Side-chain swaps in a minibinder against bacterial cytidine deaminase

The target was a bacterial cytidine deaminase: MTAINWAALNAAAKAASEQAYAPYSQFPVGVAVQAESGNIYYGCNVENASYGATVCAERNAIAAAVVAGERKLSALLVYTPQRNLTPPCGMCRQVIAEFFQPDAPITSSNHLGEQQSWNVQLLIPDAFTPMYLAASAKINKDS

The starting binder had 70 residues: QEELTVRLTRSELKDYKKVNDKTFTFTLTVDGKTYTVEAYRVKGVLGHKLDFVAEIKDDGKTIDIYVYRN

Folding the sequences together gives this model.
């Protein structure tokens, strides 16, 4: 298990937020994730005039890791240049639950150096996970 | 809460040394003070050239260091 590099995660998320495409909300978000391999990936939010087509920074950072072959992620940091510390949104929490263990730390950070942390279990208790799909497939076979 | 951002390319690094596959060191002088920077490799999407990141906190100042591939 590789030690979590929170300083590198914060710097990467901050750099990613500078590339955010957020003309509608004016709310740039950067995210960095660290895989169990120790590699760090990052992404930013990409907004759309049709708000349902917006892709959050968390999903873009996770996608970058998955494209690189990662399947198990160990830490996530969200950076926002705003006073309020923003936890991941509901859809992003479900995506996070797919790739992170329940005890994996999720940190929100801002431009003032303030931080707040959760773990995945706190953010989305009883998340819909692959375990439920395997159980559902078994039930369908037996019926 | 003073913040400074330093942006460099790989060719601009002094005393560059690989510590392992993810950690590298180099020296950096800012405002007459020389630091030994320990930077960590990051992996971006295709076309984004950010290669290493570091953050130094010194006497109430934060220095963010971004190193780009050439």
């Amino acid at each position: 298990m590789t030690a979590i590099n929170w300083a590198a995660l914060n710097a990467a998320a901050k750099a990613a937020s500078e590339q955010a495409y957020a003309p509608y909300s004016q709310f740039p978000v950067g995210v960095a994730v660290q895989a169990e391999s120790g590699n760090i990936y990052y992404g930013c939010n990409v907004e759309n005039a049709s708000y349902g087509a917006t892709v959050c920074a968390e999903r873009n950072a996770i996608a970058a890791a998955v494209v690189a072959g990662e399947r198990k992620l160990s830490a996530l940091l969200v950076y926002t240049p705003q006073r309020n510390l923003t936890p991941p949104c509901g859809m992003c929490r479900q995506v996070i639950a797919e790739f992170f263990q329940p005890d994996a730390p999720i940190t929100s950070s801002n431009h003032l150096g303030e931080q707040q942390s959760w773990n995945v279990q706190l953010l989305i208790p009883d998340a819909f996970t692959p375990m439920y799909l395997a159980a559902s497939a078994k039930i369908n076979k037996d019926s | 809460q003073e913040e400074l951002t330093v942006r460099l390319t790989r060719s601009e690094l002094k005393d560059y040394k690989k510590v392992n596959d993810k950690t590298f060191t180099f020296t950096l002088t800012v405002d007459g003070k020389t630091y030994t920077v320990e930077a960590y490799r990051v992996k971006g999407v295709l076309g984004h050239k950010l290669d290493f990141v570091a953050e130094i906190k010194d006497d109430g100042k934060t220095i963010d260091i971004y190193v780009y591939r050439n």

The site had a helical part, where the target's Ala8, Ala11 and Ala15 lay beside the charged Lys14 and Glu18, and a strand part running from Gly38 to Tyr42. At the start, the binder's Glu3, Arg7, Val53, Asp64 and Tyr66 faced the helix, its loops met the strand, and its Tyr40 spanned both. Every structure and effect described here was computed by prediction, and none was measured.

1. The swap V45P had a positive predicted effect. In this binder loop, valine had only grazed the target's Ala64, whereas proline rested against the target's Tyr42. Proline rings sit well on aromatic faces and also restrict a loop's motion, and either property may have helped. Elsewhere, the binder's Tyr66 gained a hydrogen bond to the target's Glu18 and lost its packing against Ala11. Pro45 was kept.

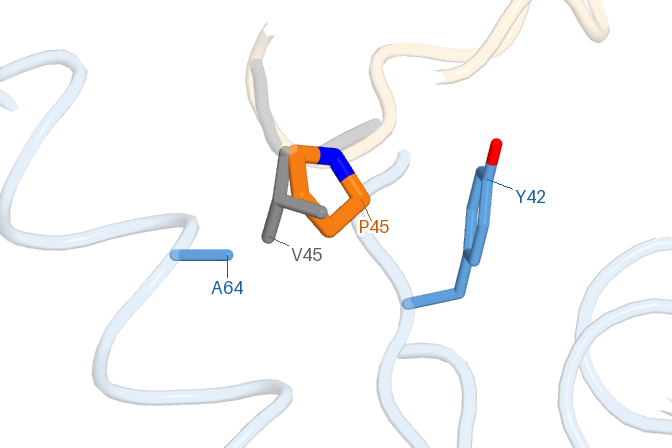
V45P is shown with the old side chain in gray, the new one in orange, and the target's Tyr42 and Ala64 in blue. Only one of the repeated predictions is pictured each time, with dashes for its possible hydrogen bonds; the text follows the consensus of the predictions, so the two can differ.

2. With D64Q and Y66K together in the binder's sixth strand, the modelled interface deteriorated. Asp64 had formed a salt bridge with the target's Lys14, which glutamine scarcely reached. Lys66 stayed against the target's Ala15 and made a salt bridge to Glu18, replacing the tyrosine's hydrogen bonds. The new charge pair apparently did not repay the losses, though the blame could not be divided between the swaps. Both were dropped.

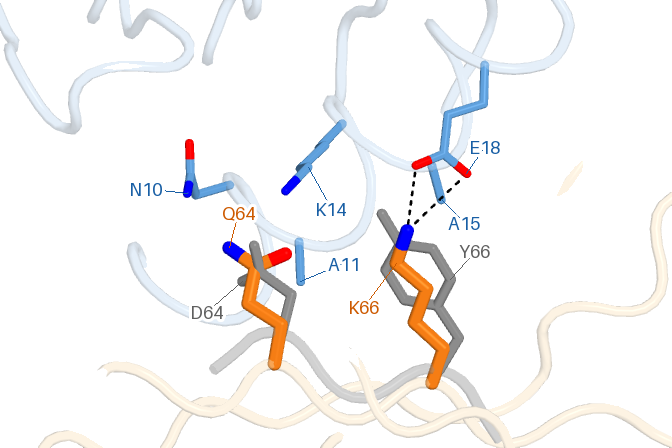
D64Q and Y66K are shown with the target's Asn10, Ala11, Lys14, Ala15 and Glu18.

3. The Y66F variant was predicted to bind more tightly than the best design so far. Removing the hydroxyl cost hydrogen bonds to the target's Glu18 and the backbone of Ala15, but the ring now lay across Ala11, Lys14 and Ala15. Alanine methyl groups and the hydrocarbon stem of a lysine form a nonpolar patch, which probably suited a plain phenyl ring. Phe66 was carried forward.

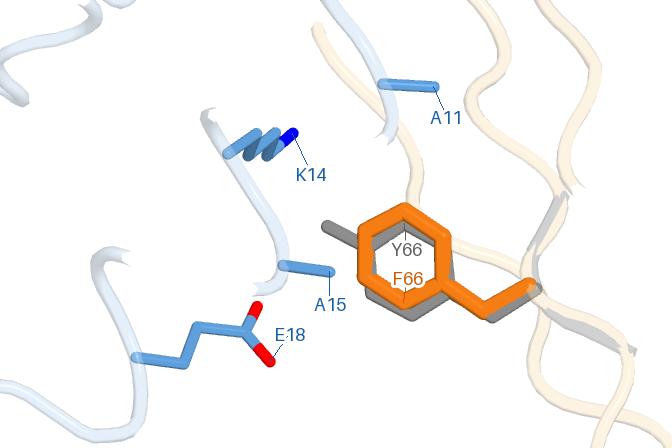
Y66F is shown beside the target's Ala11, Lys14, Ala15 and Glu18.

4. Pairing V42I with A54Q had a strongly negative predicted effect. The binder's Ile42 retained valine's contacts with the target's Ile40 and Tyr42 and added Ala12, while Gln54, in the fifth strand, only skimmed the helix. However, the binder's Leu50 lost its hold on the target's Tyr42. Extra bulk may have disturbed a close fit, but neither swap was tested alone, and neither was kept.

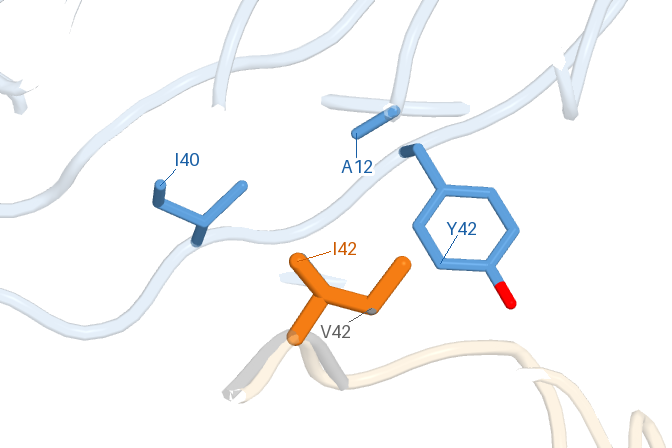
V42I is shown among the target's Ala12, Ile40 and Tyr42.

5. D64N left the modelled interface about as good as before. Asparagine still lay against the target's Lys14, with a hydrogen bond in place of the salt bridge, and the binder's Thr5 lost its own bond to that lysine. A negative charge at position 64 thus seemed dispensable. The best design so far stayed as it was.

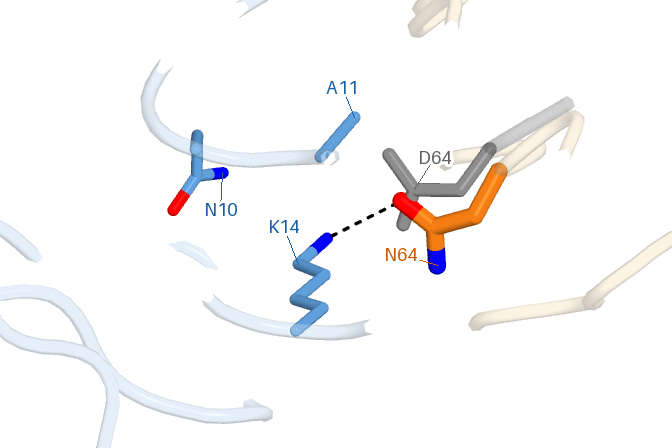
D64N is shown near the target's Asn10, Ala11 and Lys14.

6. When K43I, D59G and D64N were combined, the modelled interface improved. Like the lysine before it, the binder's loop residue Ile43 leaned on the target's Asn39 and Tyr41 and shared a backbone hydrogen bond with Ile40. Loop position 59 made no lasting contact in either form. Asn64 again hydrogen-bonded to the target's Lys14, which gained a salt bridge from the binder's Glu55, while a few other contacts lapsed. Since D64N alone had been neutral, the gain presumably involved the other swaps or the combination. All three were kept.

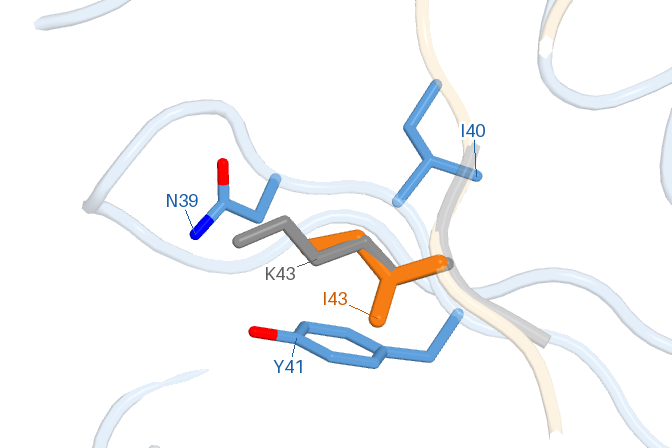
K43I is shown along the target's Asn39, Ile40 and Tyr41.

7. The predicted effect of Y16E was neutral. Neither residue at this binder loop position held any contact with the target, which likely explains why so large a chemical change mattered so little. Tyr16 stayed.

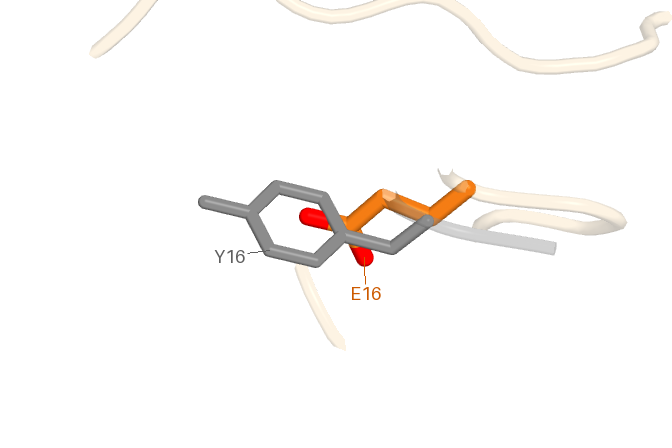
Y16E is shown, with no target residue near enough to draw.

8. With E55A, the binder was predicted to bind much more weakly. From the fifth strand, Glu55 had made a hydrogen bond to the target's Asn10 and a salt bridge to Lys14. Alanine was too short for either, and the binder's Asn64 also lost its hydrogen bond to that lysine. The position appeared to need a side chain that could reach the helix, and the swap was discarded.

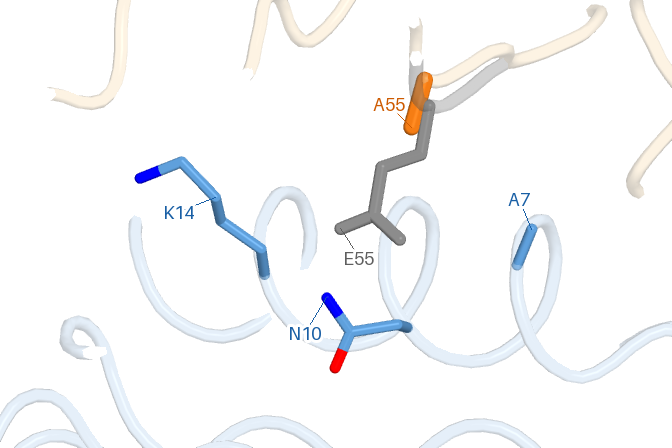
E55A is shown opposite the target's Ala7, Asn10 and Lys14.

9. R41K made no appreciable difference to predicted binding. In the binder's fourth strand, arginine and lysine carried the same charge and both merely brushed the target's Ile40. Arg41 was retained.

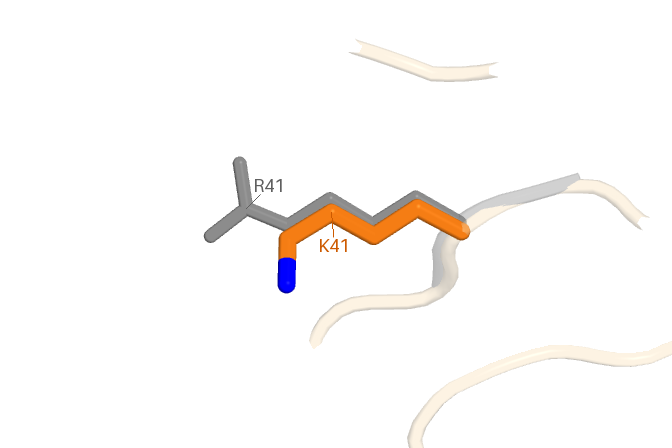
R41K is shown, with no target residue within drawing range.

10. The variant carrying E2R, R10K and H48S was predicted to bind about as well as the best design so far. The binder's Arg2 newly touched the target's Leu112 and hydrogen-bonded to its backbone, while binder position 10 stayed out of contact. Ser48 gave up the loop histidine's packing against the target's Gln19 and Tyr42, along with its hydrogen bond to the latter. Gains and losses may have cancelled, and none of the swaps was adopted.

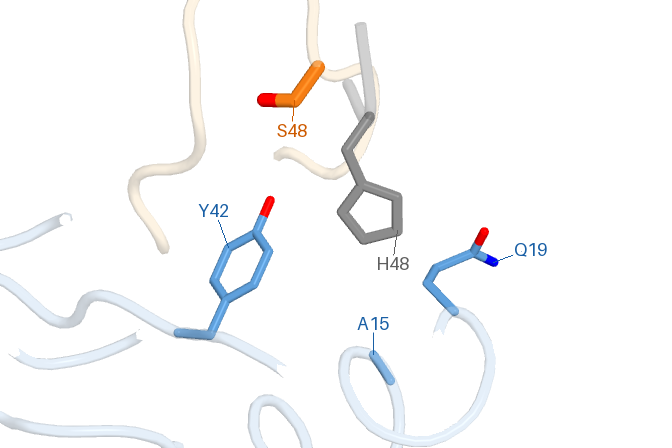
H48S is shown with the target's Ala15, Gln19 and Tyr42.

11. T9L had a neutral predicted effect. This position in the binder's first strand did not engage the target as threonine or as leucine, so the added hydrocarbon seemingly found nothing there to cover. Thr9 remained.

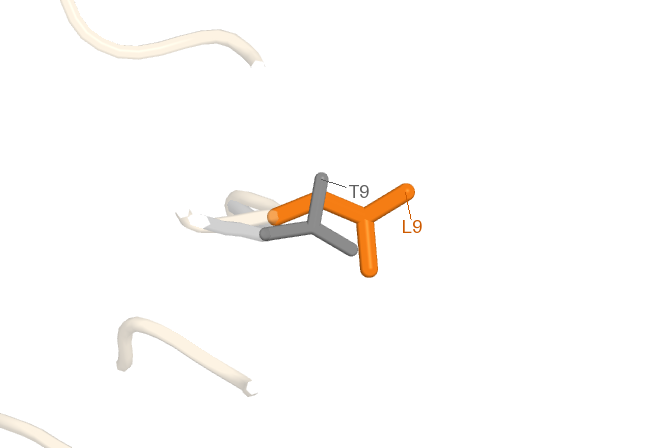
T9L is shown, with no target residue close enough to include.

12. For L46P together with E55Q, the predicted effect was positive. Binder position 46 made no stable contact before or after, although a second proline beside Pro45 could have stiffened the loop. Gln55 exchanged glutamate's hydrogen bond and salt bridge for packing against the target's Ala7 and Asn10. The binder's Glu3 also gained contacts with the target's Lys14, Tyr79 and His111. Set beside E55A, this suggested that reach mattered more than charge at position 55, but neither swap could be credited alone. Both were carried forward.

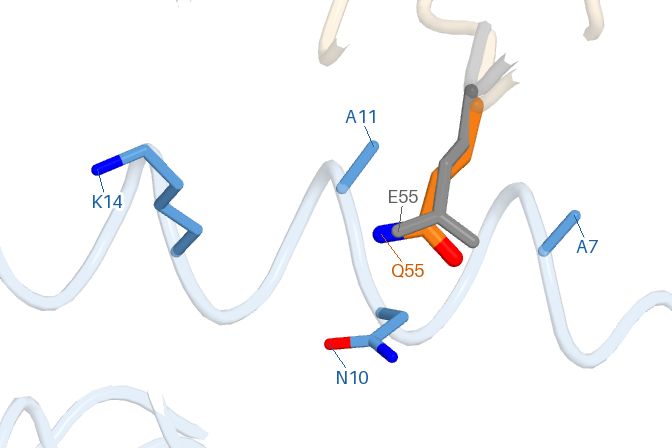
E55Q is shown facing the target's Ala7, Asn10, Ala11 and Lys14.

13. After R7N, the modelled interface deteriorated. Arginine had reached from the binder's first strand to form a salt bridge with the target's Glu18, and the short, neutral asparagine made no lasting contact. The binder's Leu50 also slipped off the target's Tyr42. Length and positive charge probably both counted here, and Arg7 stayed.

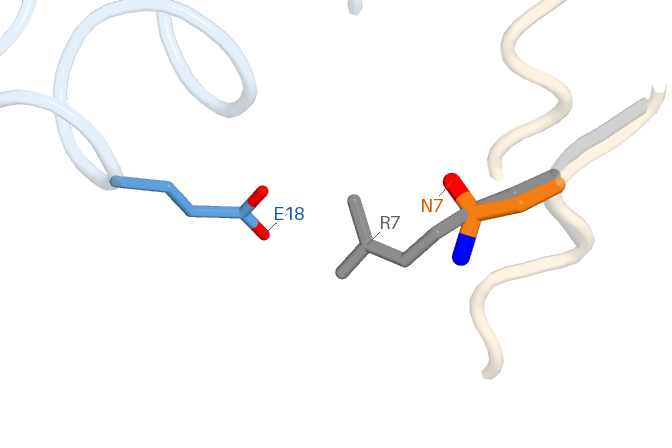
R7N is shown with the target's Glu18.

14. The N64D variant was predicted to bind more weakly. Aspartate restored the salt bridge to the target's Lys14, and the binder's Thr5 regained its hydrogen bond there. Yet the binder's Glu3 and Gln55 lost their packing against the target's Lys14 and Asn10, respectively. Aspartate and asparagine had been about equal in variant 5, so the preference seemed to depend on the swaps made since. Asn64 was retained.

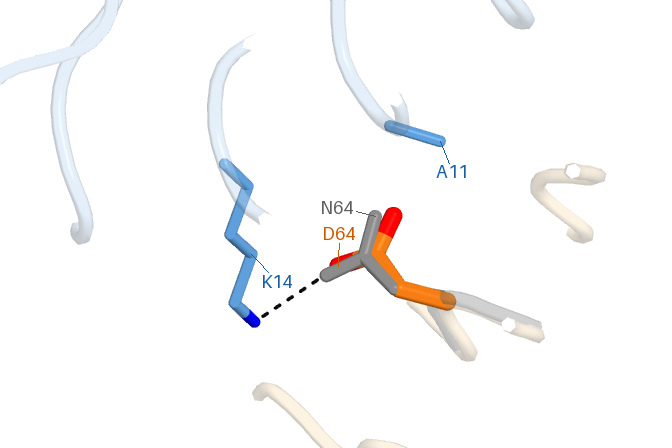
N64D is shown beside the target's Ala11 and Lys14.

15. Combining E3F, Y40S and L50A had a strongly negative predicted effect. The variant could not be placed reliably on the target, so its contacts were unknown. Beforehand, the binder's Glu3 had engaged the target's Lys14, Tyr79 and His111, and Leu50 had covered the target's Tyr42. The binder's Tyr40 had nestled among the target's Asn5, Ala8, Gly38 and Ile40, hydrogen-bonding to Gln34 and the Gly38 backbone. Changing all three probably removed too much support at once, and the variant was dropped.

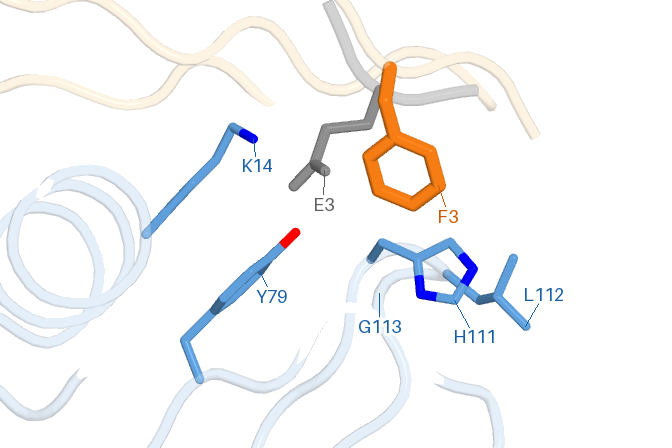
E3F is shown with the variant laid onto the earlier design's pose, near the target's Lys14, Tyr79, His111, Leu112 and Gly113.

16. With K22A and R41M, the modelled interface deteriorated sharply. The binder's loop residue Lys22 had lain against the target's Gly38 and Asn39, contacts that alanine lost, while Met41 remained marginal. The binder's Tyr40 also lost both hydrogen bonds, and its Glu3 lost a salt bridge. Lys22 may have helped seat this edge of the binder, though a role for R41M could not be excluded. Neither swap was kept.

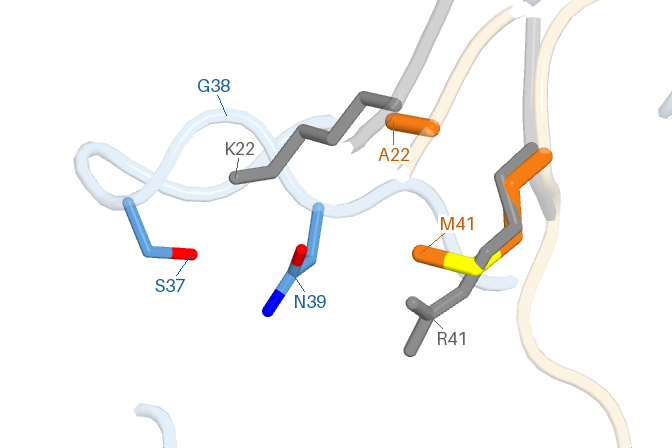
K22A and R41M are shown with the target's Ser37, Gly38 and Asn39.

17. The variant with K57H and F66W was predicted to bind far more weakly. In the fifth strand, His57 lost only a glancing contact with the target's Gly113. Trp66 hydrogen-bonded to the backbone of the target's Ala11, but its packing shifted from that residue toward Glu18, and the binder's His48 came away from the target's Gln19. The larger ring may have fitted the patch poorly, although it was not tested alone. Both swaps were discarded.

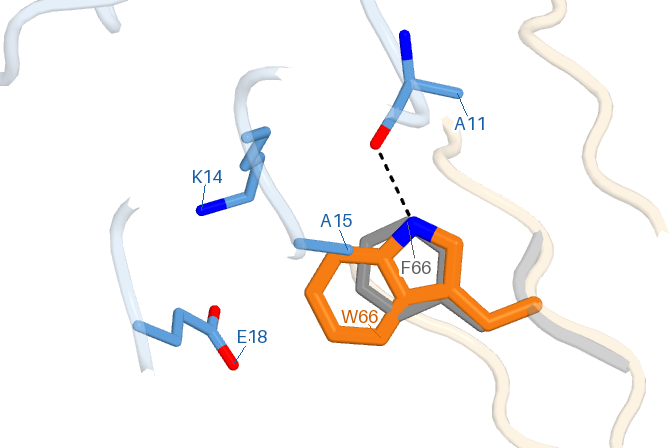
F66W is shown against the target's Ala11, Lys14, Ala15 and Glu18.

18. The predicted effect of A54K was strongly negative. Both alanine and lysine hardly met the target's Ala11, and the only loss was between the binder's His48 and the target's Gln19, so the contacts did not explain so large a drop. Both variants that enlarged position 54 fared badly, hinting that it needed to stay small. Ala54 remained.

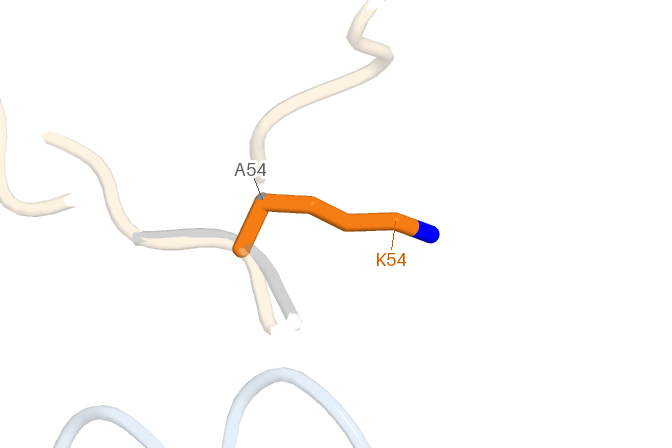
A54K is shown, with no target residue near enough to appear.

The overall best was variant 12, which carried K43I, V45P, L46P, E55Q, D59G, D64N and Y66F. It was predicted to bind much more tightly than the starting design, with a confidently modelled interface.

Its sequence was: QEELTVRLTRSELKDYKKVNDKTFTFTLTVDGKTYTVEAYRVIGPPGHKLDFVAQIKDGGKTINIFVYRN

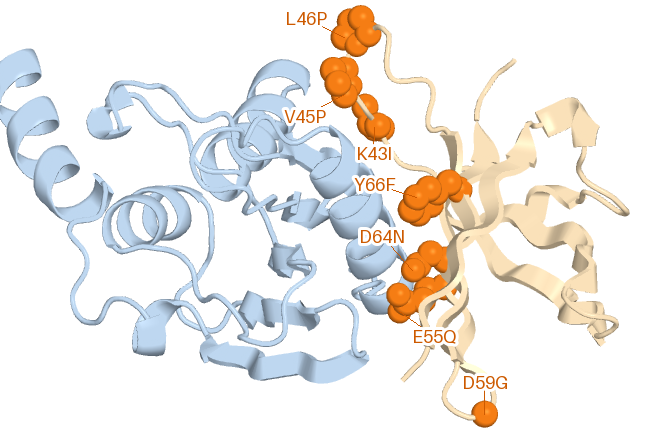
The final complex is shown with the target in pale blue, the binder in pale orange, and the side chains that differ from the start as orange spheres.

Along the target's helix, the predictions favored nonpolar cover for the alanines, supplied by the binder's Val53 and Phe66, and a long, positive Arg7 opposite the target's Glu18. Around the target's Asn10 and Lys14, the preferred binder combined an acidic Glu3, a neutral Asn64 and a long polar side chain at position 55. Along the target's strand, it used Lys22, the ring and hydrogen bonds of Tyr40, and the backbone of Ile43, while its Val42, Pro45, His48 and Leu50 surrounded the target's Tyr42. Several of these roles rested on modelled contacts or combined swaps alone.

The predictions disfavored shortening binder positions 7 or 55, placing lysine at 54, and returning to aspartate at 64 in the final setting. Less certainly, they argued against extra bulk at 42, lysine or tryptophan at 66, and trimming 22, 40 or 50. An added salt bridge or hydrogen bond did not by itself ensure tighter predicted binding.